Biochemist: The target is peptide methionine sulfoxide reductase MsrA from Methanococcus maripaludis: MTNTETAVFGMGCFWSAEELFRKINGVISTEVGFMGGNIKNPTYGQVCRGRSGHIEVVNIIYNPKILKYDDLLELFWNNHDPTTPNRQGWDVGEQYSSHIFYFTEEQKLLAEKSFEKIQKNSELKIVTAIRKASDFFPAEEYHQKYFMKKNNCILNF

The starting binder is a nanobody, numbered sequentially rather than by an antibody scheme: QVQLVESGGGLVQAGGSLRLSCTASGRTSSILKMAWFRQAPGKEREFLATVNRVLGVTYYMDSVKGRFTISRDKGKNTVYLQMDSLKPEDTAVYYCTAKEAGGIEWGYWGQGTQVTVSS

Here is the predicted structure of the unmutated complex.
């Protein structure tokens, strides 16, 4: 059986986001790229100059028999700062904005429910955008699995 | 750019309690998580507990769950490790560490504080 589902998140630099998810049991593959903006087939440089509207994202293909969308949402929330508009840590720009891109109404409802739960527990305003997924534009190959290729031993807690 | 300083270590009898503190200073606004590790002589450094500085979510290794509690202060620049029901095998140097938002590794480490649990 080959039933798979797709999740797409923006949570800052997509190198870091991919390293987090690629190691998770139930994740079949990851790919980094861009979503949500106006430019088709954008280069990294075009996105970094700003005003493209594109968000750096990790595209996650997963096995729903092993891993649930709610499990992916939990990893998303706990592994970036969702309170900083147009930035993540030292990375400043709209491309680093916190985003959940949903594909289905079920994903939308689960994302919205998780947002409400997180906002209840946060003293700061959660600024994550929850948007319908659009075309995914893969980044150049050297961006893919960047930290894996550097042989880093990384603790994701 | 970020400095971490642990305090609160010492000698305690088995079954006793200690509270460790770790204060972050410098450019602390980018810190996403803080954590405690320990290292006993001749052993590898062991992760114990972490707290998400922004959302307050905690996680514990099974070996310490129920005995150790990680918490943070109002300013979120100080984290604590409350250690109860201490055992001689908890004897180690305890390290505070921090991870930045957008980072993938624990990039800042304190010098450590010694905890010794006598039988």
């Amino acid at each position: 059986m080959t039933n798979t589902e797709t999740a797409v998140f923006g949570m800052g630099c997509f190198w870091s986001a991919e390293e987090l998810f690629r190691k998770i049991n139930g994740v079949i593959s990851t790919e980094v790229g861009f979503m949500g903006g106006n430019i088709k087939n954008p280069t990294y440089g075009q996105v970094c100059r700003g005003r493209s509207g594109h968000i750096e994202v990790v595209n996650i293909i997963y096995n729903p028999k092993i891993l649930k969308y709610d499990d992916l949402l939990e990893l998303f929330w706990n592994n970036h700062d969702p309170t900083t508009p147009n930035r993540q840590g030292w990375d400043v720009g709209e491309q680093y904005s916190s985003h959940i891109f949903y594909f289905t109404e079920e994903q939308k409802l689960l994302a919205e429910k998780s947002f409400e739960k997180i906002q209840k527990n946060s003293e700061l305003k959660i600024v994550t955008a929850i948007r319908k997924a659009s075309d995914f534009f893969p980044a150049e190959e050297y961006h893919q699995k960047y930290f894996m290729k550097k042989n880093n031993c990384i603790l994701n807690f | 750019q970020v400095q971490l300083v642990e305090s609160g270590g010492g000698l305690v009898q088995a079954g006793g309690s200690l509270r460790l503190s770790c204060t972050a200073s410098g450019r602390t606004s980018s810190i996403l998580k803080m954590a405690w590790f320990r290292q006993a002589p001749g052993k590898e450094r062991e992760f114990l507990a972490t707290v998400n500085r922004v959302l307050g979510v905690t996680y514990y290794m099974d070996s310490v769950k129920g005995r150790f509690t990680i918490s943070r202060d109002k300013g979120k620049n100080t984290v604590y490790l409350q250690m109860d029901s201490l055992k001689p095998e908890d004897t180690a140097v305890y390290y505070c560490t921090a991870k930045e938002a957008g980072g993938i590794e624990w990039g800042y480490w304190g010098q450590g504080t010694q905890v010794t649990v006598s039988s």

Where does it sit?

Structural biologist: All the structures and outcomes here are computed, not measured. In CDR1, R27 and S30 meet target W90, while L32 and K33 lie along target N78 to H80. In CDR2, N52 hydrogen-bonds to target N78, and L55 rests against target W77 and I118. CDR3 reaches target S16, W90 and F147. Several binder residues, including K33, F37 and F47, also touch the target's C-terminal tail at L155 or F157.

Biochemist: Does Y59R hurt the nanobody's binding?

Structural biologist: No, predicted binding is essentially unchanged, and the start remains the running best. Binder Y59 lies against target F157, whereas arginine finds no steady partner. The tail contacts of binder K33, F37 and F47 also go, which suggests they contribute little.

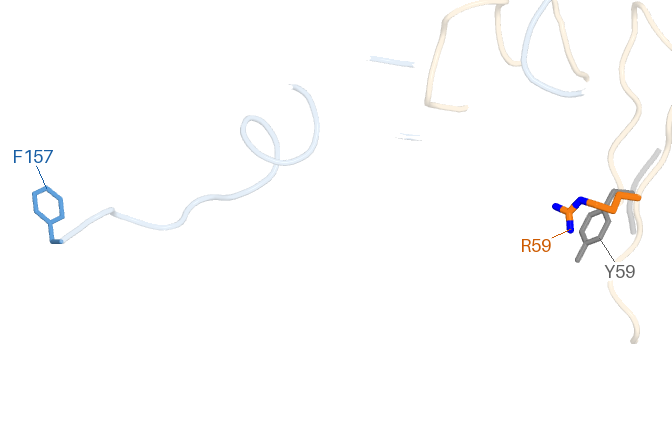
Y59R near target F157, with the old side chain gray, the new one orange and target residues blue. Only one of the repeated predictions is pictured each time, with dashes for its possible hydrogen bonds; some don't hold up in repeat predictions, and the text doesn't count them.

Biochemist: Would swapping the running best for the L32N design improve our hit?

Structural biologist: No, it's a large predicted setback. Leucine sits against target N79 and H80, and with asparagine the binder cannot be placed reliably. The two are similar in size, so this spot probably needs a nonpolar surface.

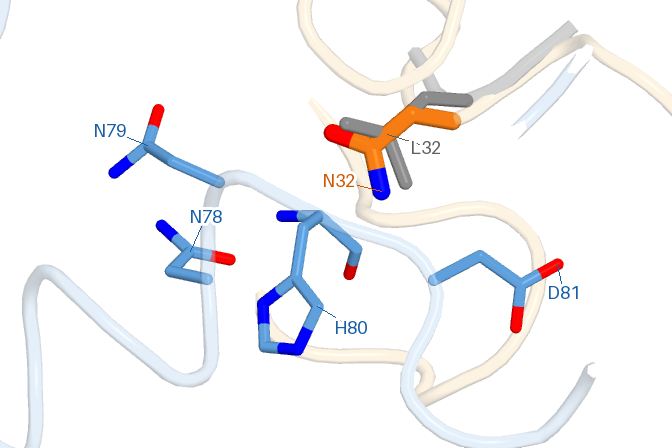
L32N beside target N78, N79, H80 and D81.

Biochemist: Describe how the design with S30L and I104R binds compared with the running best.

Structural biologist: It's predicted to bind more weakly. L30 trades serine's hydrogen bond to target W90 for packing against G89 and W90. R104 keeps isoleucine's contact with target F147 but loses S16 and I154, and some tail contacts go. A charge may suit that partly hydrophobic patch poorly, but the edits aren't separated.

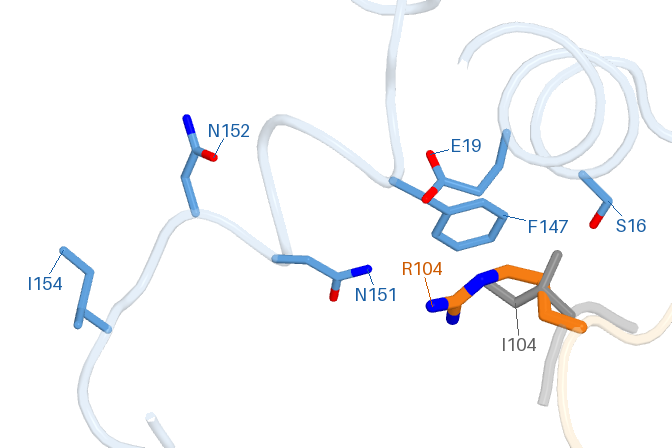
I104R among target S16, E19, F147 and I154.

Biochemist: If V54K went into the binder, would the complex be more or less stable?

Structural biologist: Less stable, by prediction. Valine simply touches target D81. Lysine adds a salt bridge to it, hydrogen-bonds to target T83 and reaches L124, while some tail contacts drop away. The contacts don't readily explain the decline.

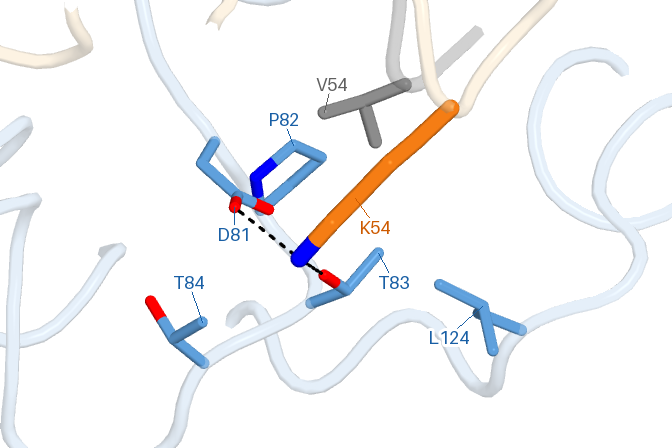
V54K with target D81, T83 and L124.

Biochemist: Do T50I and G102N together hurt binding?

Structural biologist: Yes, they hurt predicted binding. Binder position 50 only grazes target F157 either way. N102 keeps the backbone hydrogen bond to target S16 and adds bonds to C13, Q88 and D91, while some tail packing is lost. The new bonds may not repay the cost of stripping water from polar groups, though either edit could be responsible.

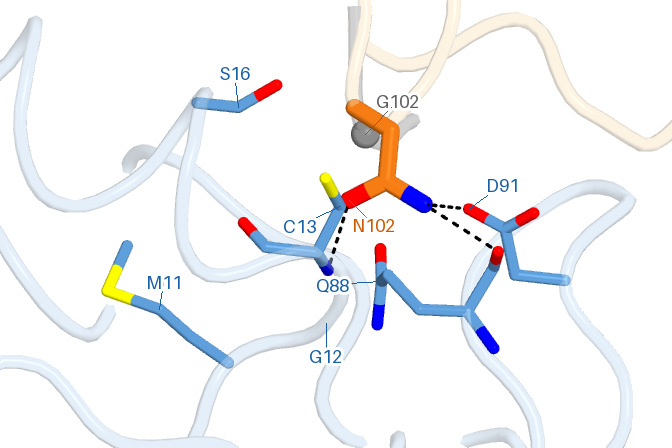
G102N near target C13, S16, Q88 and D91.

Biochemist: Would K99D improve on the running best?

Structural biologist: No, the prediction is a major setback. Lysine donates a hydrogen bond to the backbone of target L155, and with aspartate no convincing complex emerges. Aspartate cannot donate that bond, but since other tail contacts seem dispensable, the charge reversal may matter more.

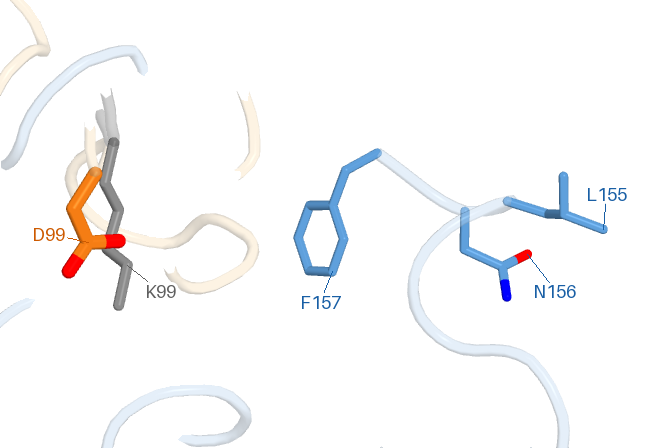
K99D beside target L155, N156 and F157.

Biochemist: How does the design with L55Y and V57I compare?

Structural biologist: It's expected to bind far more weakly than the running best. Beforehand, L55 nestles against target W77 and I118, and V57 just brushes target N78. Afterwards, the binder's placement is uncertain. Tyrosine may be too bulky at 55, although this pair alone can't establish that.

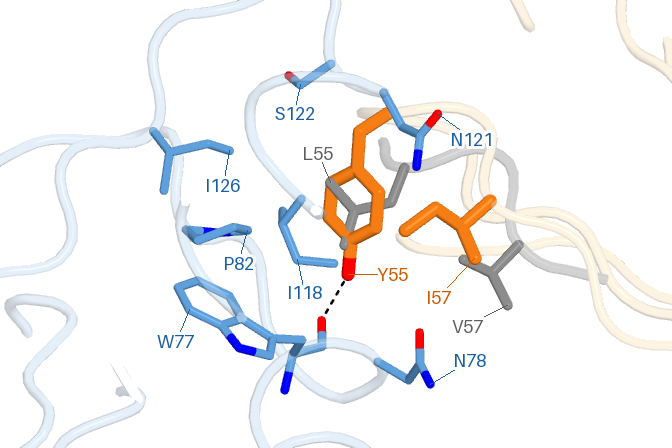
L55Y and V57I near target W77, N78 and I118.

Biochemist: With L32I, would the complex be more or less stable?

Structural biologist: Much less stable, as modelled. Isoleucine still meets target N79 and H80. Elsewhere, contacts with target P82 and Q88 appear and some with the tail vanish, which hardly accounts for such a drop. Perhaps branching next to the backbone fits badly here.

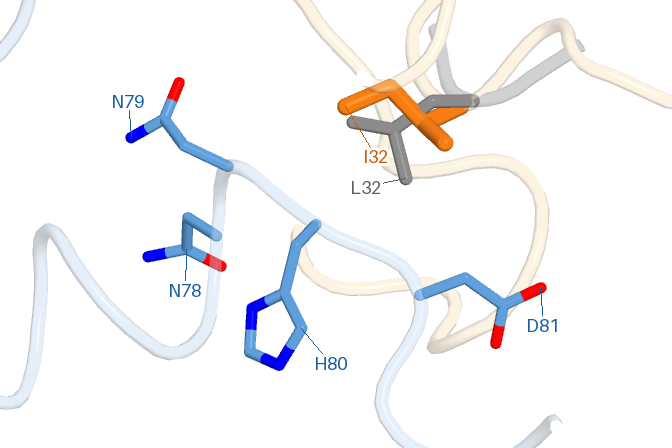
L32I alongside target N79 and H80.

Biochemist: Does L55S hurt binding?

Structural biologist: Yes, predicted binding suffers greatly. Leucine's packing against target W77 and I118 gives way to glancing contact with I118 and N121, and the tail loosens too. Small, polar serine probably leaves this hydrophobic patch uncovered.

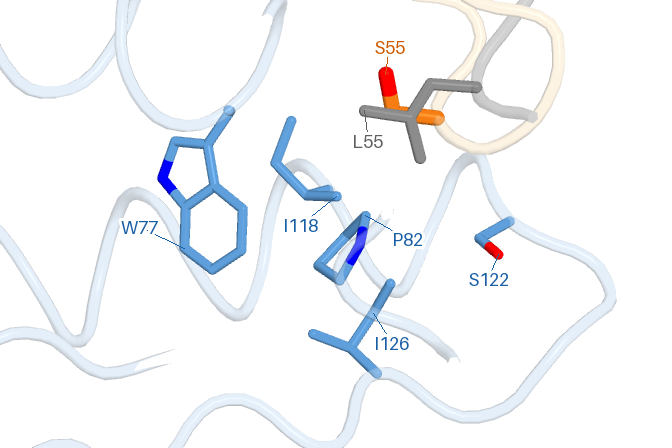
L55S with target W77, P82 and I118.

Biochemist: Would a design carrying N52V and V54F improve our hit?

Structural biologist: No, it's a severe computed setback, with no dependable binding geometry. N52 hydrogen-bonds to both the backbone and side chain of target N78, which valine's side chain cannot do. F54 also puts a large ring where valine meets target D81. Either could be the cause.

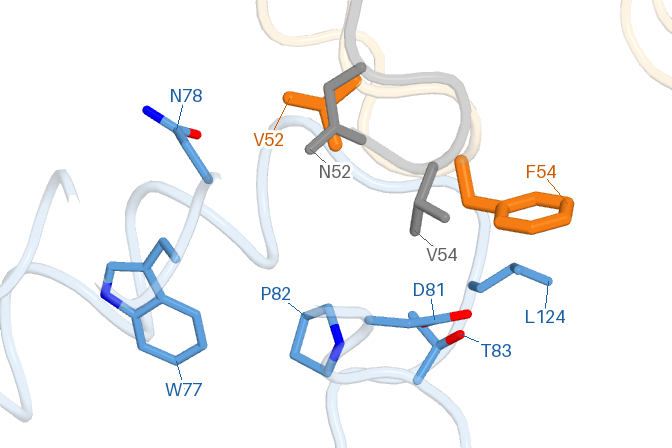
N52V and V54F near target N78, D81 and T83.

Biochemist: Describe binding with G102H and I104G, relative to the running best.

Structural biologist: Far weaker, in the prediction. H102 retains the backbone bond to target S16, but G104 gives up isoleucine's packing against target S16, F147 and I154. The binder shifts and sheds tail contacts. Losing that hydrophobic support is a plausible cause, though histidine may contribute.

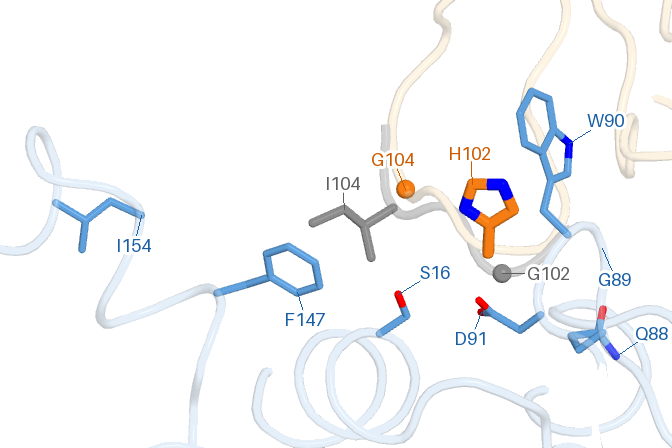
G102H and I104G with target S16, Q88, F147 and I154.

Biochemist: If L55F went in, would the complex be more or less stable?

Structural biologist: It's predicted to be much less stable. Phenylalanine keeps target I118 and reaches P82, S122 and I126, but loses W77. The ring apparently can't sit where leucine does, so hydrophobicity alone seems insufficient.

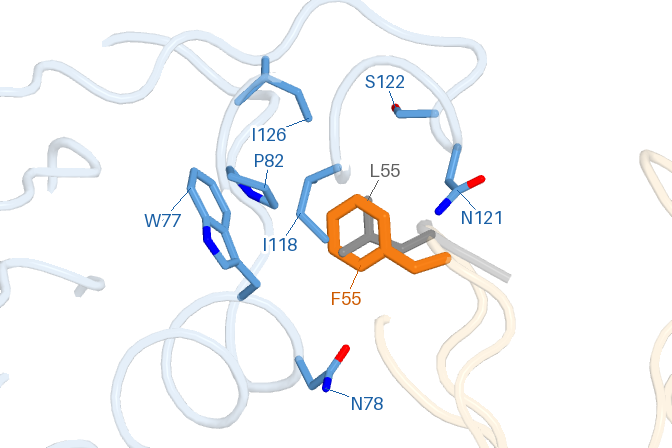
L55F among target W77, P82, I118, S122 and I126.

Biochemist: Does pairing T50L with L55F hurt binding?

Structural biologist: Yes, modelled binding falls far below the running best. T50 only skims target F157, while L55 leans on target W77 and I118. With both replaced, no trustworthy arrangement emerges. L55F is already damaging alone, and T50L doesn't rescue it.

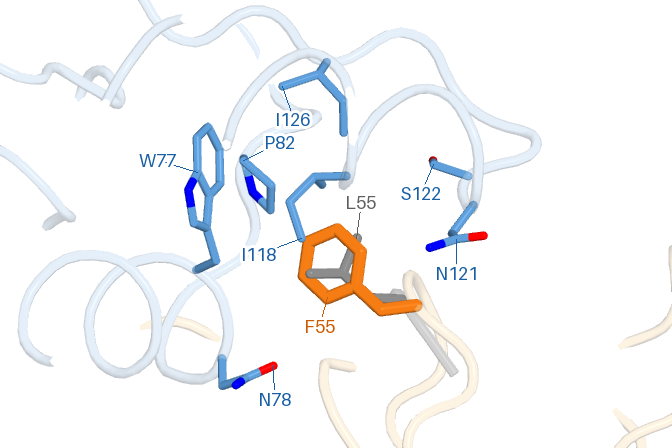
L55F, from the paired design, near target W77 and I118.

Biochemist: Would switching to L32T with V54K be an improvement?

Structural biologist: No, a large predicted setback. The original residues touch target N79, H80 and D81, but this complex is too uncertain to assign contacts. V54K alone costs less, suggesting that losing binder L32 adds to the damage.

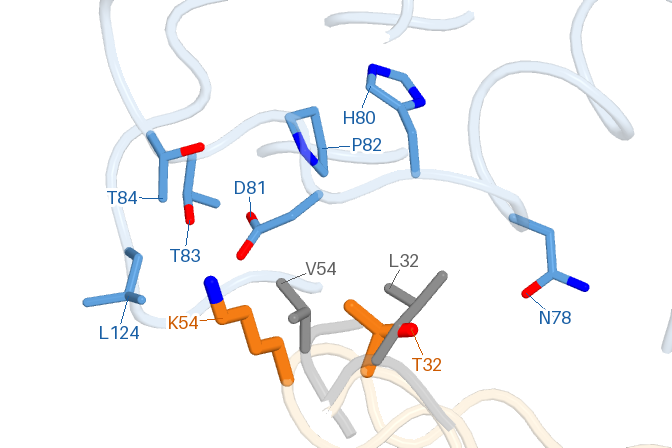
L32T and V54K, laid onto the earlier design's pose, near target H80, D81 and T83.

Biochemist: How does the V57Y design bind compared with the running best?

Structural biologist: It's predicted to bind more tightly, and becomes the running best. Valine scarcely reaches target N78, whereas tyrosine lies against both N78 and I118. Binder L55 also picks up target P82. The ring probably fills space that valine leaves empty.

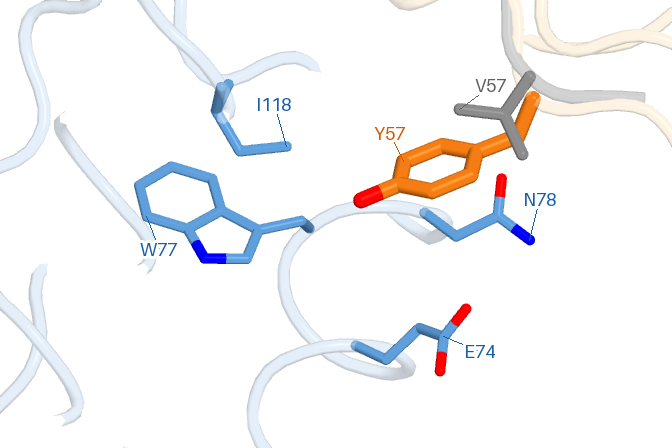
V57Y beside target E74, W77, N78 and I118.

Biochemist: If L55I and E100V were added to that, would the complex be more or less stable?

Structural biologist: About equally stable by prediction, so neither edit is kept. I55 holds target W77 and I118, exchanging P82 for N78, and binder Y57 gains target E74. V100 loses glutamate's hydrogen bond to target W90. Both edits may be tolerated, or their effects may cancel.

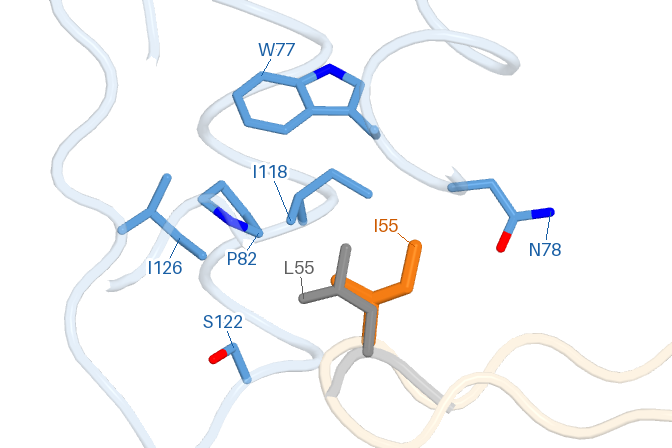
L55I with target W77, N78, P82 and I118.

Biochemist: Do R27Y and Y57W hurt binding?

Structural biologist: No, they help predicted binding, and both enter the running best. Y27 rests on target W90, as arginine does. W57 keeps target N78 and I118 and adds E74 and W77, while binder L55 lets go of target P82. The broader ring plausibly covers the helical surface better, but neither edit can take sole credit.

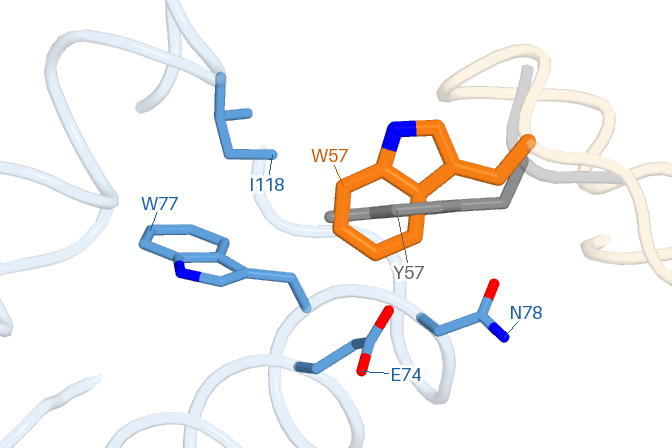
Y57W against target E74, W77, N78 and I118.

Biochemist: Would adding S30I improve our hit?

Structural biologist: Yes, it's a predicted improvement, and it's kept. In the preceding running best, S30 makes only faint contact with target W90. Isoleucine settles against both G89 and W90, and binder A101 gains target Q88. A nonpolar side chain likely suits this glycine and tryptophan surface better.

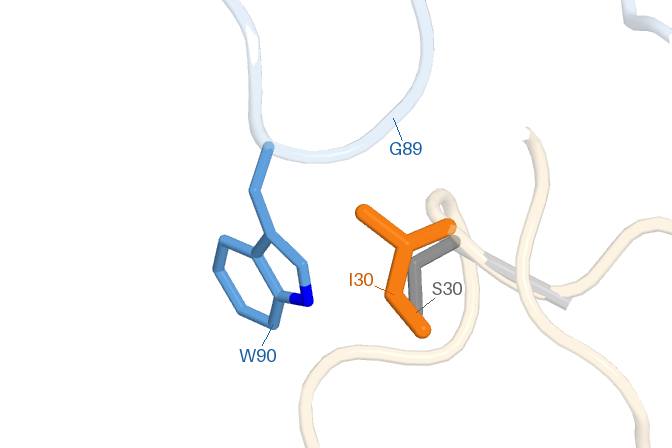
S30I beside target G89 and W90.

Biochemist: Which design is best overall?

Structural biologist: The one carrying R27Y, S30I and V57W, predicted to bind far better than the start, with a confidently modelled interface: QVQLVESGGGLVQAGGSLRLSCTASGYTSIILKMAWFRQAPGKEREFLATVNRVLGWTYYMDSVKGRFTISRDKGKNTVYLQMDSLKPEDTAVYYCTAKEAGGIEWGYWGQGTQVTVSS

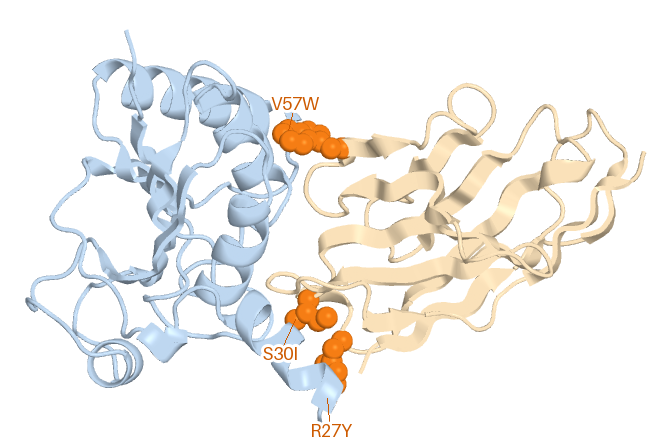
The final complex, with the target pale blue, the binder pale orange and side chains that differ from the start as orange spheres.

Biochemist: So what does this target want from a binder?

Structural biologist: The predictions favor well-fitted nonpolar packing. Target W77 and I118 suit a medium aliphatic side chain at binder 55, beside a large aromatic at 57. Target G89 and W90 suit isoleucine at binder 30, with tyrosine compatible at 27. Against target N79 and H80, leucine at binder 32 beats every replacement tried.

They also favor keeping binder N52 to hydrogen-bond with target N78, and binder I104 against target S16 and F147, though that evidence comes from paired edits. The target's tail seems less important and drops out of the final interface.

In the binder, the predictions argue against serine or an aromatic at 55, aspartate at 99 and lysine at 54. Extra hydrogen bonds or a salt bridge don't ensure a gain here: the favored designs keep the snug leucines and extend the packing around them.